# Designing a minibinder against Cmr5

The surface we are covering is a mostly helical patch, with short stretches of loop, on Cmr5, a protein of the type III-B CRISPR RAMP module from Desulfovibrionaceae. The patch mixes hydrophobic side chains with polar ones, including several arginines. Our binder is a helical miniprotein of 91 residues.

Here is the target: MLRSQQYSDLVFKEVERLLGRADFSHKRYKSLCRRAGGIFRTVGLIQFMAFIEAKADDDNNDHYKALGEQLRRELHELSLVEDFERDAFLRIVRTSQLPEYMHISRSVLELLQWHKRISEVMIVGEADDHDEGE

And here is the starting binder: DELKFYLRQGKSYLENKKQNGEELTKDQLEQFLEYFEDVIEEEADDDDDDFDEDEEDLELFIQYLDENYGHKEFFKEYFDKFKKKLKKKKK

The predicted pose of the binder on its target:
């Protein structure tokens, strides 16, 4: 299986599961997915994951919580991290050696590209950028 | 642009270590550069060549290394060899 097919399959499953949630702002998730790759390219791996998880602590930010959990599970399914629990995951990334850090970084970039593409296709309607104050 | 991405993630890694009080030695920075070269050679896609934009990002990265670690001449020489290697591979 090509690497891109593996990544797209993982992301598709995660977004499909998300569509079944009734109490969830799919439009805010779509907007986040559209912007996440650019943020990640700008700030880098540990800074990006810490930002996402910090935003997820706010009960109003279910879309950040969802994306953070999805990325952690996806990286675990790819065998890039041993543990996808939030605090353990952040520790793994923070203490990783350079080759591992760069490998995870490349994978997150590709996963985010698939999250953007797939959310654009599967989530109908306009993205909701209204509450994305930084 | 894969080079720009790896340069920014490399900076992110170095900032993380510096924030944690773990400044890298010259030998550790050389290991970083060897990994950087290996990853690009293994994962490179040959379907575009925005190399001119990459030169600007490369100069910014060399400036960052000089400001935070010194050894500017070493990094410049290393990246000059690396740029030549990338152009040869794409040609």
């Amino acid at each position: 299986m090509l690497r891109s097919q593996q990544y797209s399959d993982l992301v598709f499953k995660e977004v499909e599961r998300l569509l079944g949630r009734a109490d969830f702002s799919h439009k805010r998730y779509k907007s986040l997915c559209r912007r996440a790759g650019g943020i990640f390219r700008t700030v880098g791996l540990i800074q990006f994951m810490a930002f996402i998880e910090a935003k997820a602590d706010d009960d109003n930010n279910d879309h950040y919580k969802a994306l953070g959990e999805q990325l952690r599970r996806e990286l675990h399914e790819l065998s890039l991290v041993e543990d996808f629990e939030r605090d353990a995951f952040l520790r793994i990334v923070r203490t990783s050696q350079l080759p591992e850090y760069m490998h995870i970084s490349r994978s997150v970039l590709e996963l985010l590209q698939w999250h953007k593409r797939i959310s654009e296709v599967m989530i109908v309607g306009e993205a909701d950028d209204h509450d994305e104050g930084e | 642009d894969e080079l720009k991405f790896y340069l920014r993630q490399g900076k992110s890694y170095l900032e993380n270590k510096k924030q944690n009080g773990e400044e890298l030695t010259k030998d550790q920075l050389e290991q970083f550069l060897e990994y950087f070269e290996d990853v690009i050679e293994e994962e490179a896609d040959d379907d575009d060549d925005d190399f001119d934009e990459d030169e600007e990002d490369l100069e910014l990265f060399i400036q960052y290394l000089d400001e935070n670690y010194g050894h500017k001449e070493f990094f410049k020489e290393y990246f000059d060899k690396f740029k030549k290697k990338l152009k040869k591979k794409k040609k």

Every structure and every verdict on binding here comes from prediction, and nothing has been measured. A script picks the changes, and each mutant is built on the running best and compared with it. Changes always refer to the binder, and I will flag target residues as we meet them.

## 1. Y35H

We begin by swapping a tyrosine in the binder's second helix for the smaller histidine. The starting design cannot be placed reliably on the target, so Y35 has no known partners.

The change is predicted to be deleterious. The mutant is also without a dependable position, so contacts cannot tell us why, and we keep the start.

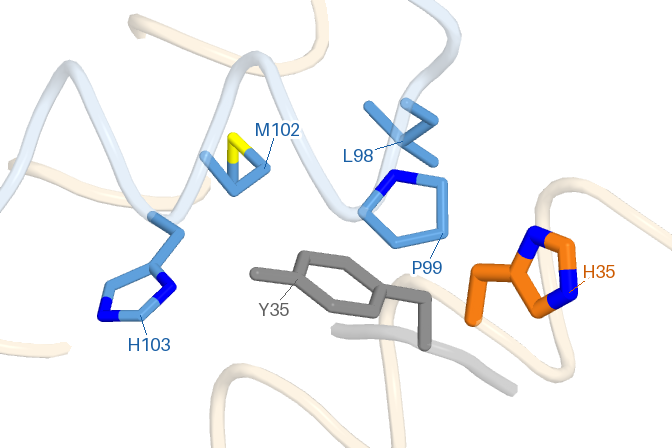
Y35H is shown with target L98, P99, M102 and H103; in all close-ups the old side chain is gray, the new one orange and the target's residues blue. These views use one predicted model apiece and draw its polar contacts as dashes; the text goes by what most predictions agree on, which may be fewer bonds.

## 2. F5V/Q9K/E15Q/Y35H

Now the same histidine comes with three changes in helix 1, which shrink an aromatic residue, add a positive charge and remove a negative one. Again, we have no contacts for the old residues.

We expect this set to hurt. Its placement remains uncertain, and the blame cannot be divided. The start stays.

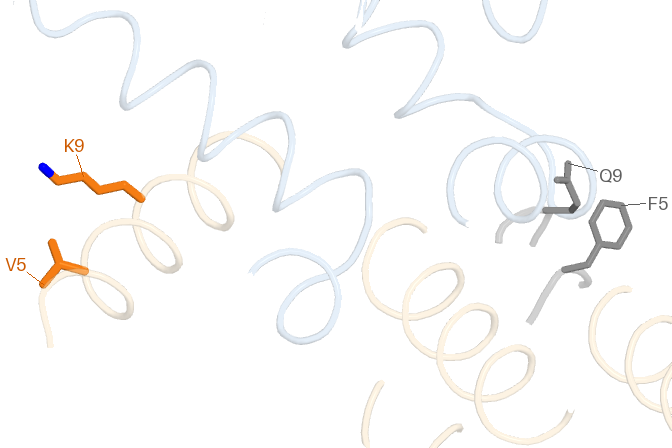
Q9K and F5V are shown with the old binder laid onto the new pose, with no target residue close enough to draw.

## 3. Y13I/E15K/K17M/F32W

Here helix 1 trades a ring for a branched chain, reverses a charge and loses a lysine, while helix 2 gains a larger ring. None of the four old residues has an established partner.

The combination is predicted to be deleterious. With no trustworthy complex to inspect, the reason is open, and the start remains the running best.

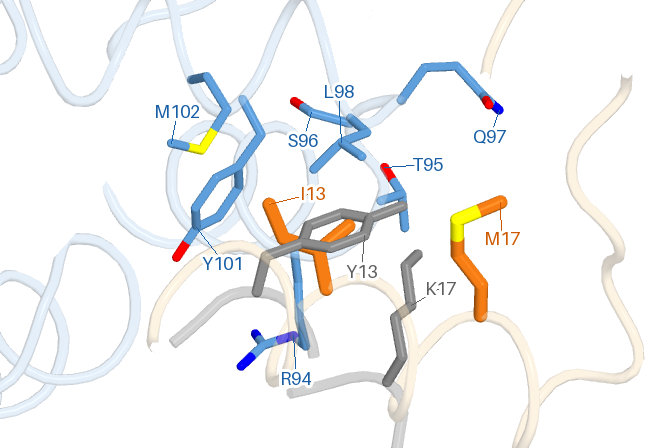
Y13I and K17M are shown with the target stretch from R94 to L98, plus Y101 and M102.

## 4. S12F/N20Q

Both changes lie in helix 1, where a small serine becomes a phenylalanine and an asparagine grows by one methylene. Neither old side chain can be assigned a contact.

This pair is expected to help, and it becomes the running best. We now have a credible complex. F12 lies against the target's V43 and G44, and Q20 hydrogen bonds to the backbone of target R94. Glycine has no side chain, so it plausibly leaves room for a ring, while glutamine reaches farther than asparagine. Either change, or both, could be responsible.

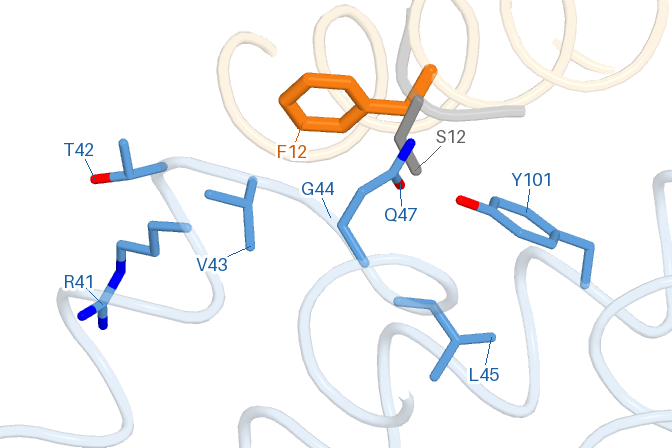
S12F is shown with the target stretch from R41 to L45, plus Q47 and Y101.

## 5. Y13W

Next door in helix 1, tyrosine becomes tryptophan. Y13 rests against the target's Q97, L98 and Y101 and hydrogen bonds to the backbone of L98.

The prediction is that this is beneficial, so we carry it forward. W13 keeps those neighbours, but its hydrogen bond goes to the backbone of target S96. The broader indole probably covers this spot better while still offering a donor. Because it is a lone change, the credit is its own.

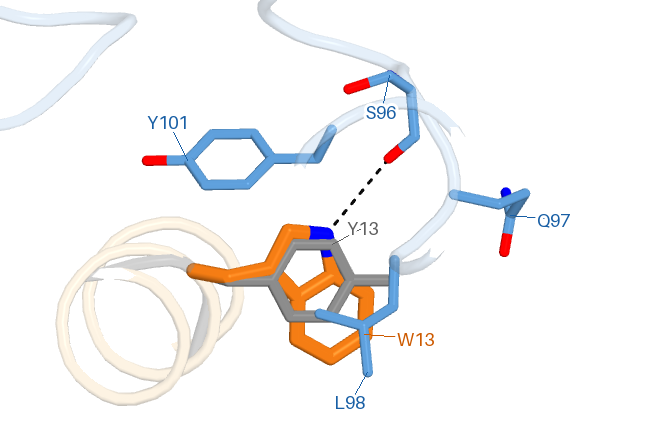
Y13W is shown with target S96, Q97, L98 and Y101.

## 6. E2Q/F5I/R8Y/W13M

All four positions are in helix 1. E2 forms a salt bridge with target R106, and F5 nestles among target F40, S105, R106 and L109. R8 hydrogen bonds to the backbone of target R41, and W13 sits as we just saw.

These changes are expected to hurt badly, and we drop them. The binder no longer has a reliable position. Losing two well-seated rings is a plausible cause, though the polar changes may contribute too.

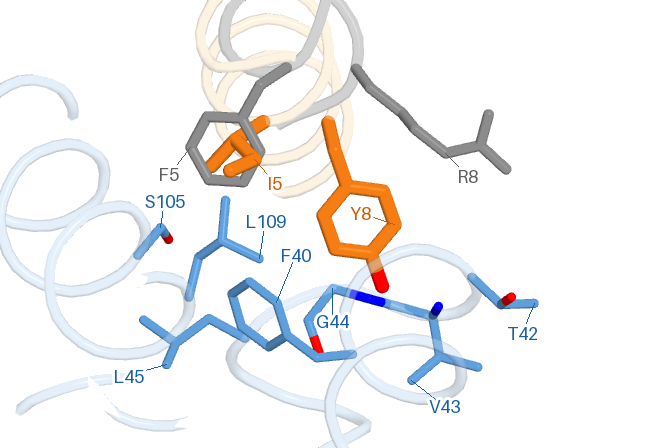
F5I and R8Y are shown with the mutant laid onto the earlier design's pose, near target F40, V43, G44, S105 and L109.

## 7. R8H/Q9G/F32W/Y35F

In helix 1, R8 bonds to the backbone of target R41 and Q9 touches target M102. In helix 2, F32 meets target L98, and Y35 covers target L98, P99 and M102.

The mutant is predicted to be strongly deleterious and is set aside. Its placement becomes uncertain. Glycine may loosen the helix, and tryptophan may crowd L98, but we cannot separate these ideas.

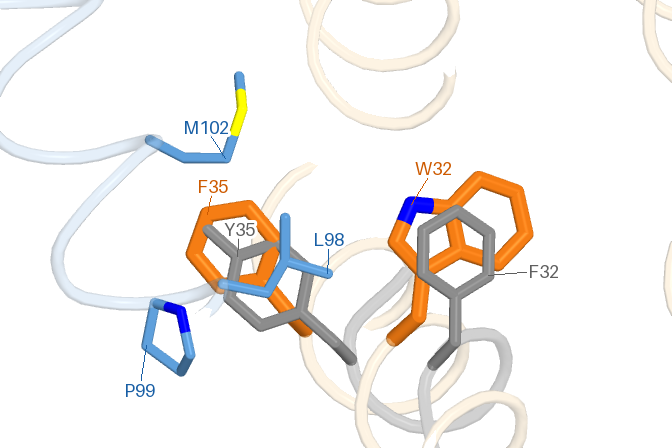
Y35F and F32W are shown with target L98, P99 and M102.

## 8. N16S/Q31K/F36M/L60E

N16, in helix 1, leans on target I46, and F36, in helix 2, leans on target M102. Q31 in helix 2 and L60 in helix 3 make no lasting contact with the target.

Together the changes are expected to help, and all four enter the running best. S16 only grazes target I46 and R94, M36 keeps the contact with M102, and the binder's Q9 now also reaches target S105. K31 and E60 stay off the interface. A flexible methionine may settle against M102 more easily than a ring, but nothing here isolates it.

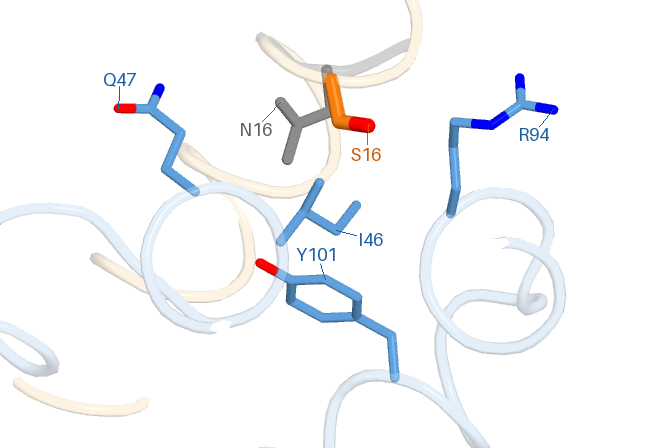
N16S is shown with target I46, Q47, R94 and Y101.

## 9. V39I

This change adds one carbon to a helix 2 residue that has no consistent contact with the target.

It is probably deleterious, though the prediction leaves some doubt, and we keep valine. I39 does reach target M102. However, the binder's Y6 loses M102, E2 loses its salt bridge to target R106, and R8 loses its bond to target R41. The added bulk may nudge helix 1 away, so one new contact can come at the expense of others.

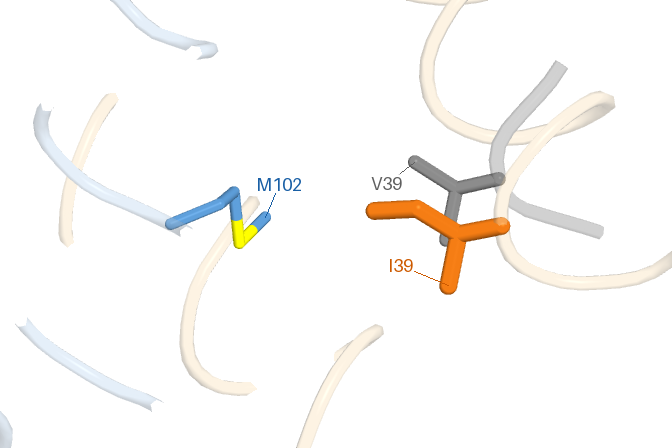
V39I is shown with target M102.

## 10. E2N/Q9I/Q20Y/F32W

Along helix 1, E2 pairs with target R106, Q9 touches target M102 and S105, and Q20 lies against target R94 and bonds to its backbone. F32, in helix 2, rests on target L98.

We expect this to hurt a great deal, and the running best stands. No dependable complex emerges. Every mutant so far with F32W is predicted to do worse, but that change always has company, so it is only a suspect. Losing the Q20 hydrogen bond could also matter.

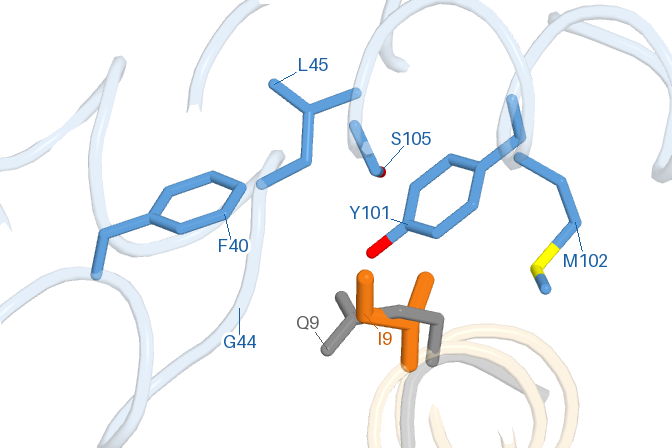
Q9I is shown with target F40, G44, L45, Y101, M102 and S105.

## 11. E55I

In helix 3, a glutamate with no regular target partner becomes a hydrophobic isoleucine.

The effect is predicted to be neutral, and the change is not adopted. I55 also stays clear of the target, which probably explains the indifference.

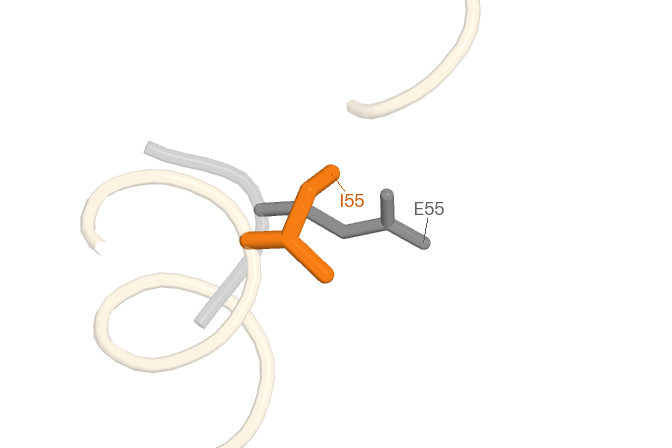
E55I is shown, with no target residue close enough to draw.

## 12. R8W/Q9Y/F12L/Y35F

Helix 1 gains two rings and gives up one, and helix 2 loses a hydroxyl. Beforehand, R8 bonds to the backbone of target R41, Q9 touches target M102 and S105, F12 covers target V43 and G44, and Y35 spans target L98, P99 and M102.

The result is predicted to be highly deleterious, so we discard it. W8 keeps the backbone bond and F35 keeps its neighbours. Y9 spreads across target F40, G44, Y101, M102 and L109, yet L12 only brushes the target, the binder's F5 loses F40, and its M36 loses M102. My inference is that the tyrosine crowds its neighbours while leucine underfills the space left by F12.

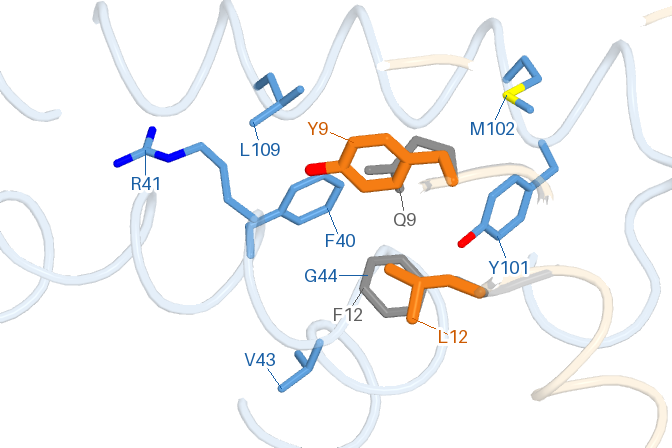
Q9Y and F12L are shown with target F40, R41, V43, G44, Y101, M102 and L109.

## 13. E2L/Y35E

One glutamate leaves helix 1 and another appears in helix 2. E2 has the salt bridge with target R106, and Y35 lies over target L98, P99 and M102.

This pair is expected to make little difference, and the running best is unchanged. L2 lies against R106, whose long aliphatic stem can suit a leucine. E35 retains only P99, but the binder's M36 gains L98 and its V39 gains P99 and M102, while Q9 loses M102. The gains and losses seem to balance.

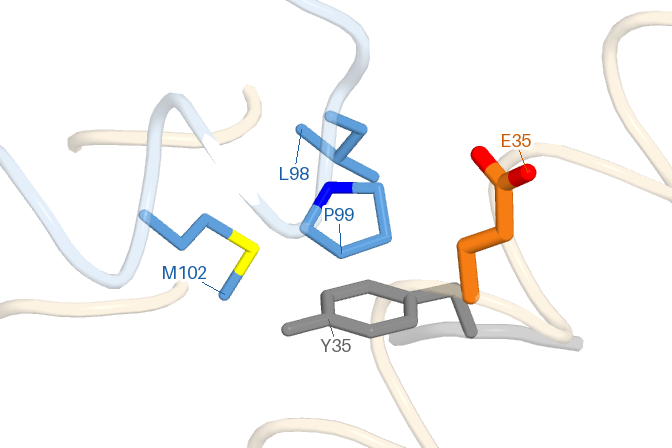
Y35E is shown with target L98, P99 and M102.

## 14. E2L/Y35E/D66I/D80E

We take the same pair, again replacing the salt bridge to target R106 and the ring over target L98, P99 and M102. Added to it are changes at D66 in helix 3 and D80 in helix 4, neither of which holds on to the target.

This mutant is predicted to be beneficial, and all four changes carry forward. The interface rearranges just as in the previous mutant, and I66 and E80 stay away from it. The comparison points to the distant pair, although contacts do not explain the gain. Both new residues suit a helix better than aspartate does, so they may steady the fold.

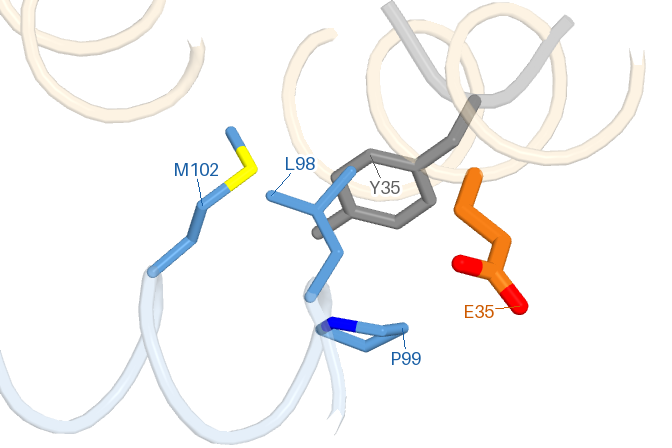
Y35E is shown in this mutant with target L98, P99 and M102.

## 15. Y6M/K17E/I40F/E42V

In helix 1, Y6 sits against target M102 and R106, and K17 hydrogen bonds to the backbone of target R94. In helix 2, I40 and E42 just skim target M102 and H103, respectively.

The set is expected to hurt severely and goes no further. The binder loses its well-defined position. Glutamate cannot donate a side-chain hydrogen bond as lysine does, and methionine lacks tyrosine's flat face, but any of the four changes could contribute.

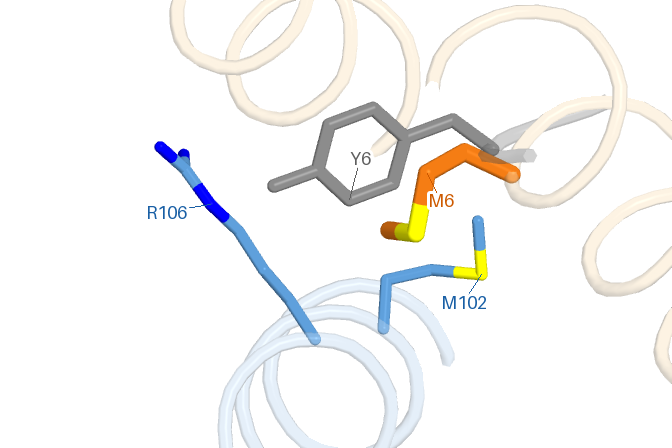
Y6M is shown with target M102 and R106.

## 16. S16A/F32E

S16, in helix 1, makes glancing contact with target I46. F32, in helix 2, presses against target L98.

The prediction is strongly deleterious, and we keep the running best. A16 grazes I46 much as serine does. E32 touches target Q97 and L98 and even bonds to the L98 backbone, while the binder's Q9 gains target Y101. The likelier culprit is F32E, since a charge beside a leucine is costly to strip of water, but it is not tested alone.

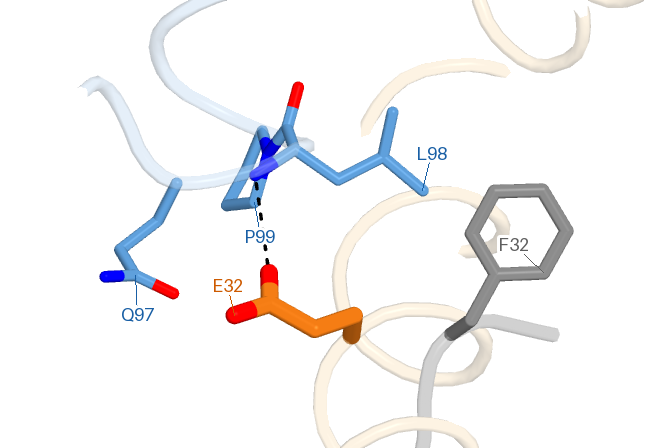
F32E is shown with target Q97, L98 and P99.

## 17. D45K/D46E/E55I/I62A

Two changes fall in the loop after helix 2, and two in helix 3. None of the old residues stays in touch with the target.

The combination is expected to help, and it becomes the running best. The new residues also sit off the interface, although the contact with target H103 passes from the binder's V39 to its E43. E55I alone is predicted to be neutral in an earlier design, which hints that the other changes matter. Perhaps the lysine eases repulsion in a very acidic loop, but the contacts offer little explanation.

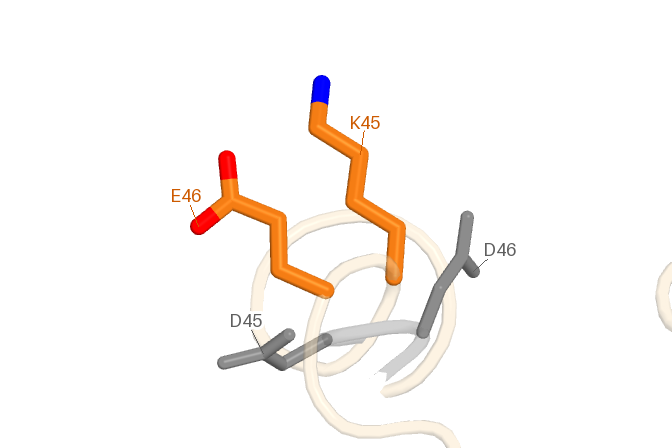
D45K and D46E are shown with the old binder laid onto the new pose, with no target residue close enough to draw.

## What this surface asks of a binder

That last mutant is our best overall. It has a confidently modelled interface and is predicted to bind far better than the start.

Here is its sequence: DLLKFYLRQGKFWLESKKQQGEELTKDQLEKFLEEMEDVIEEEAKEDDDDFDEDIEDLEEFAQYLIENYGHKEFFKEYFEKFKKKLKKKKK

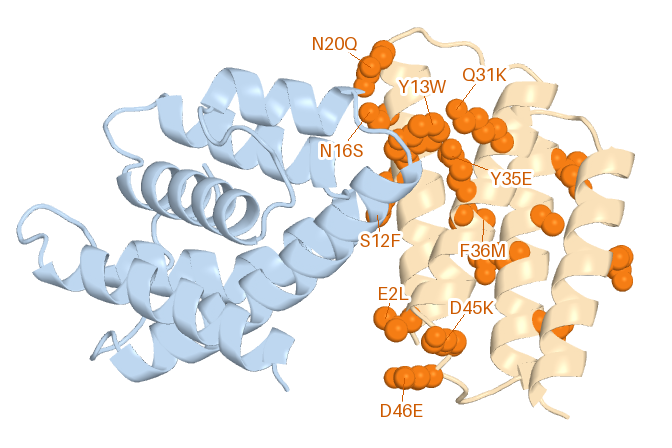
The whole final complex is shown with the target pale blue, the binder pale orange and side chains that differ from the start as orange spheres.

The predictions favor an aromatic face on the binder's first helix. F5 sits among target F40, S105, R106 and L109, Y6 meets M102 and R106, and F12 covers T42, V43 and G44. Tryptophan at binder position 13 has the cleanest support, lying against target Q97, L98 and Y101 and bonding to the backbone of S96. Farther along, K17 and Q20 supply long donors for the backbone of target R94. The salt bridge to target R106 appears dispensable, since leucine also serves at binder position 2.

On the second helix, the predictions favor the hydrophobic F32, M36 and V39 over target L98, P99 and M102, with E35 and E43 beside target P99 and H103. Away from the interface, changes to the loop and the other helices can also help predicted binding.

They disfavor stripping the rings from helix 1, putting a large ring at binder position 9, and placing a charge or a tryptophan at 32, though all of that evidence comes from combined changes. Extra bulk at binder position 39 is probably unwelcome too. Above all, they favor side chains that fit without displacing their neighbours, because on this surface an added contact is no guarantee of better predicted binding.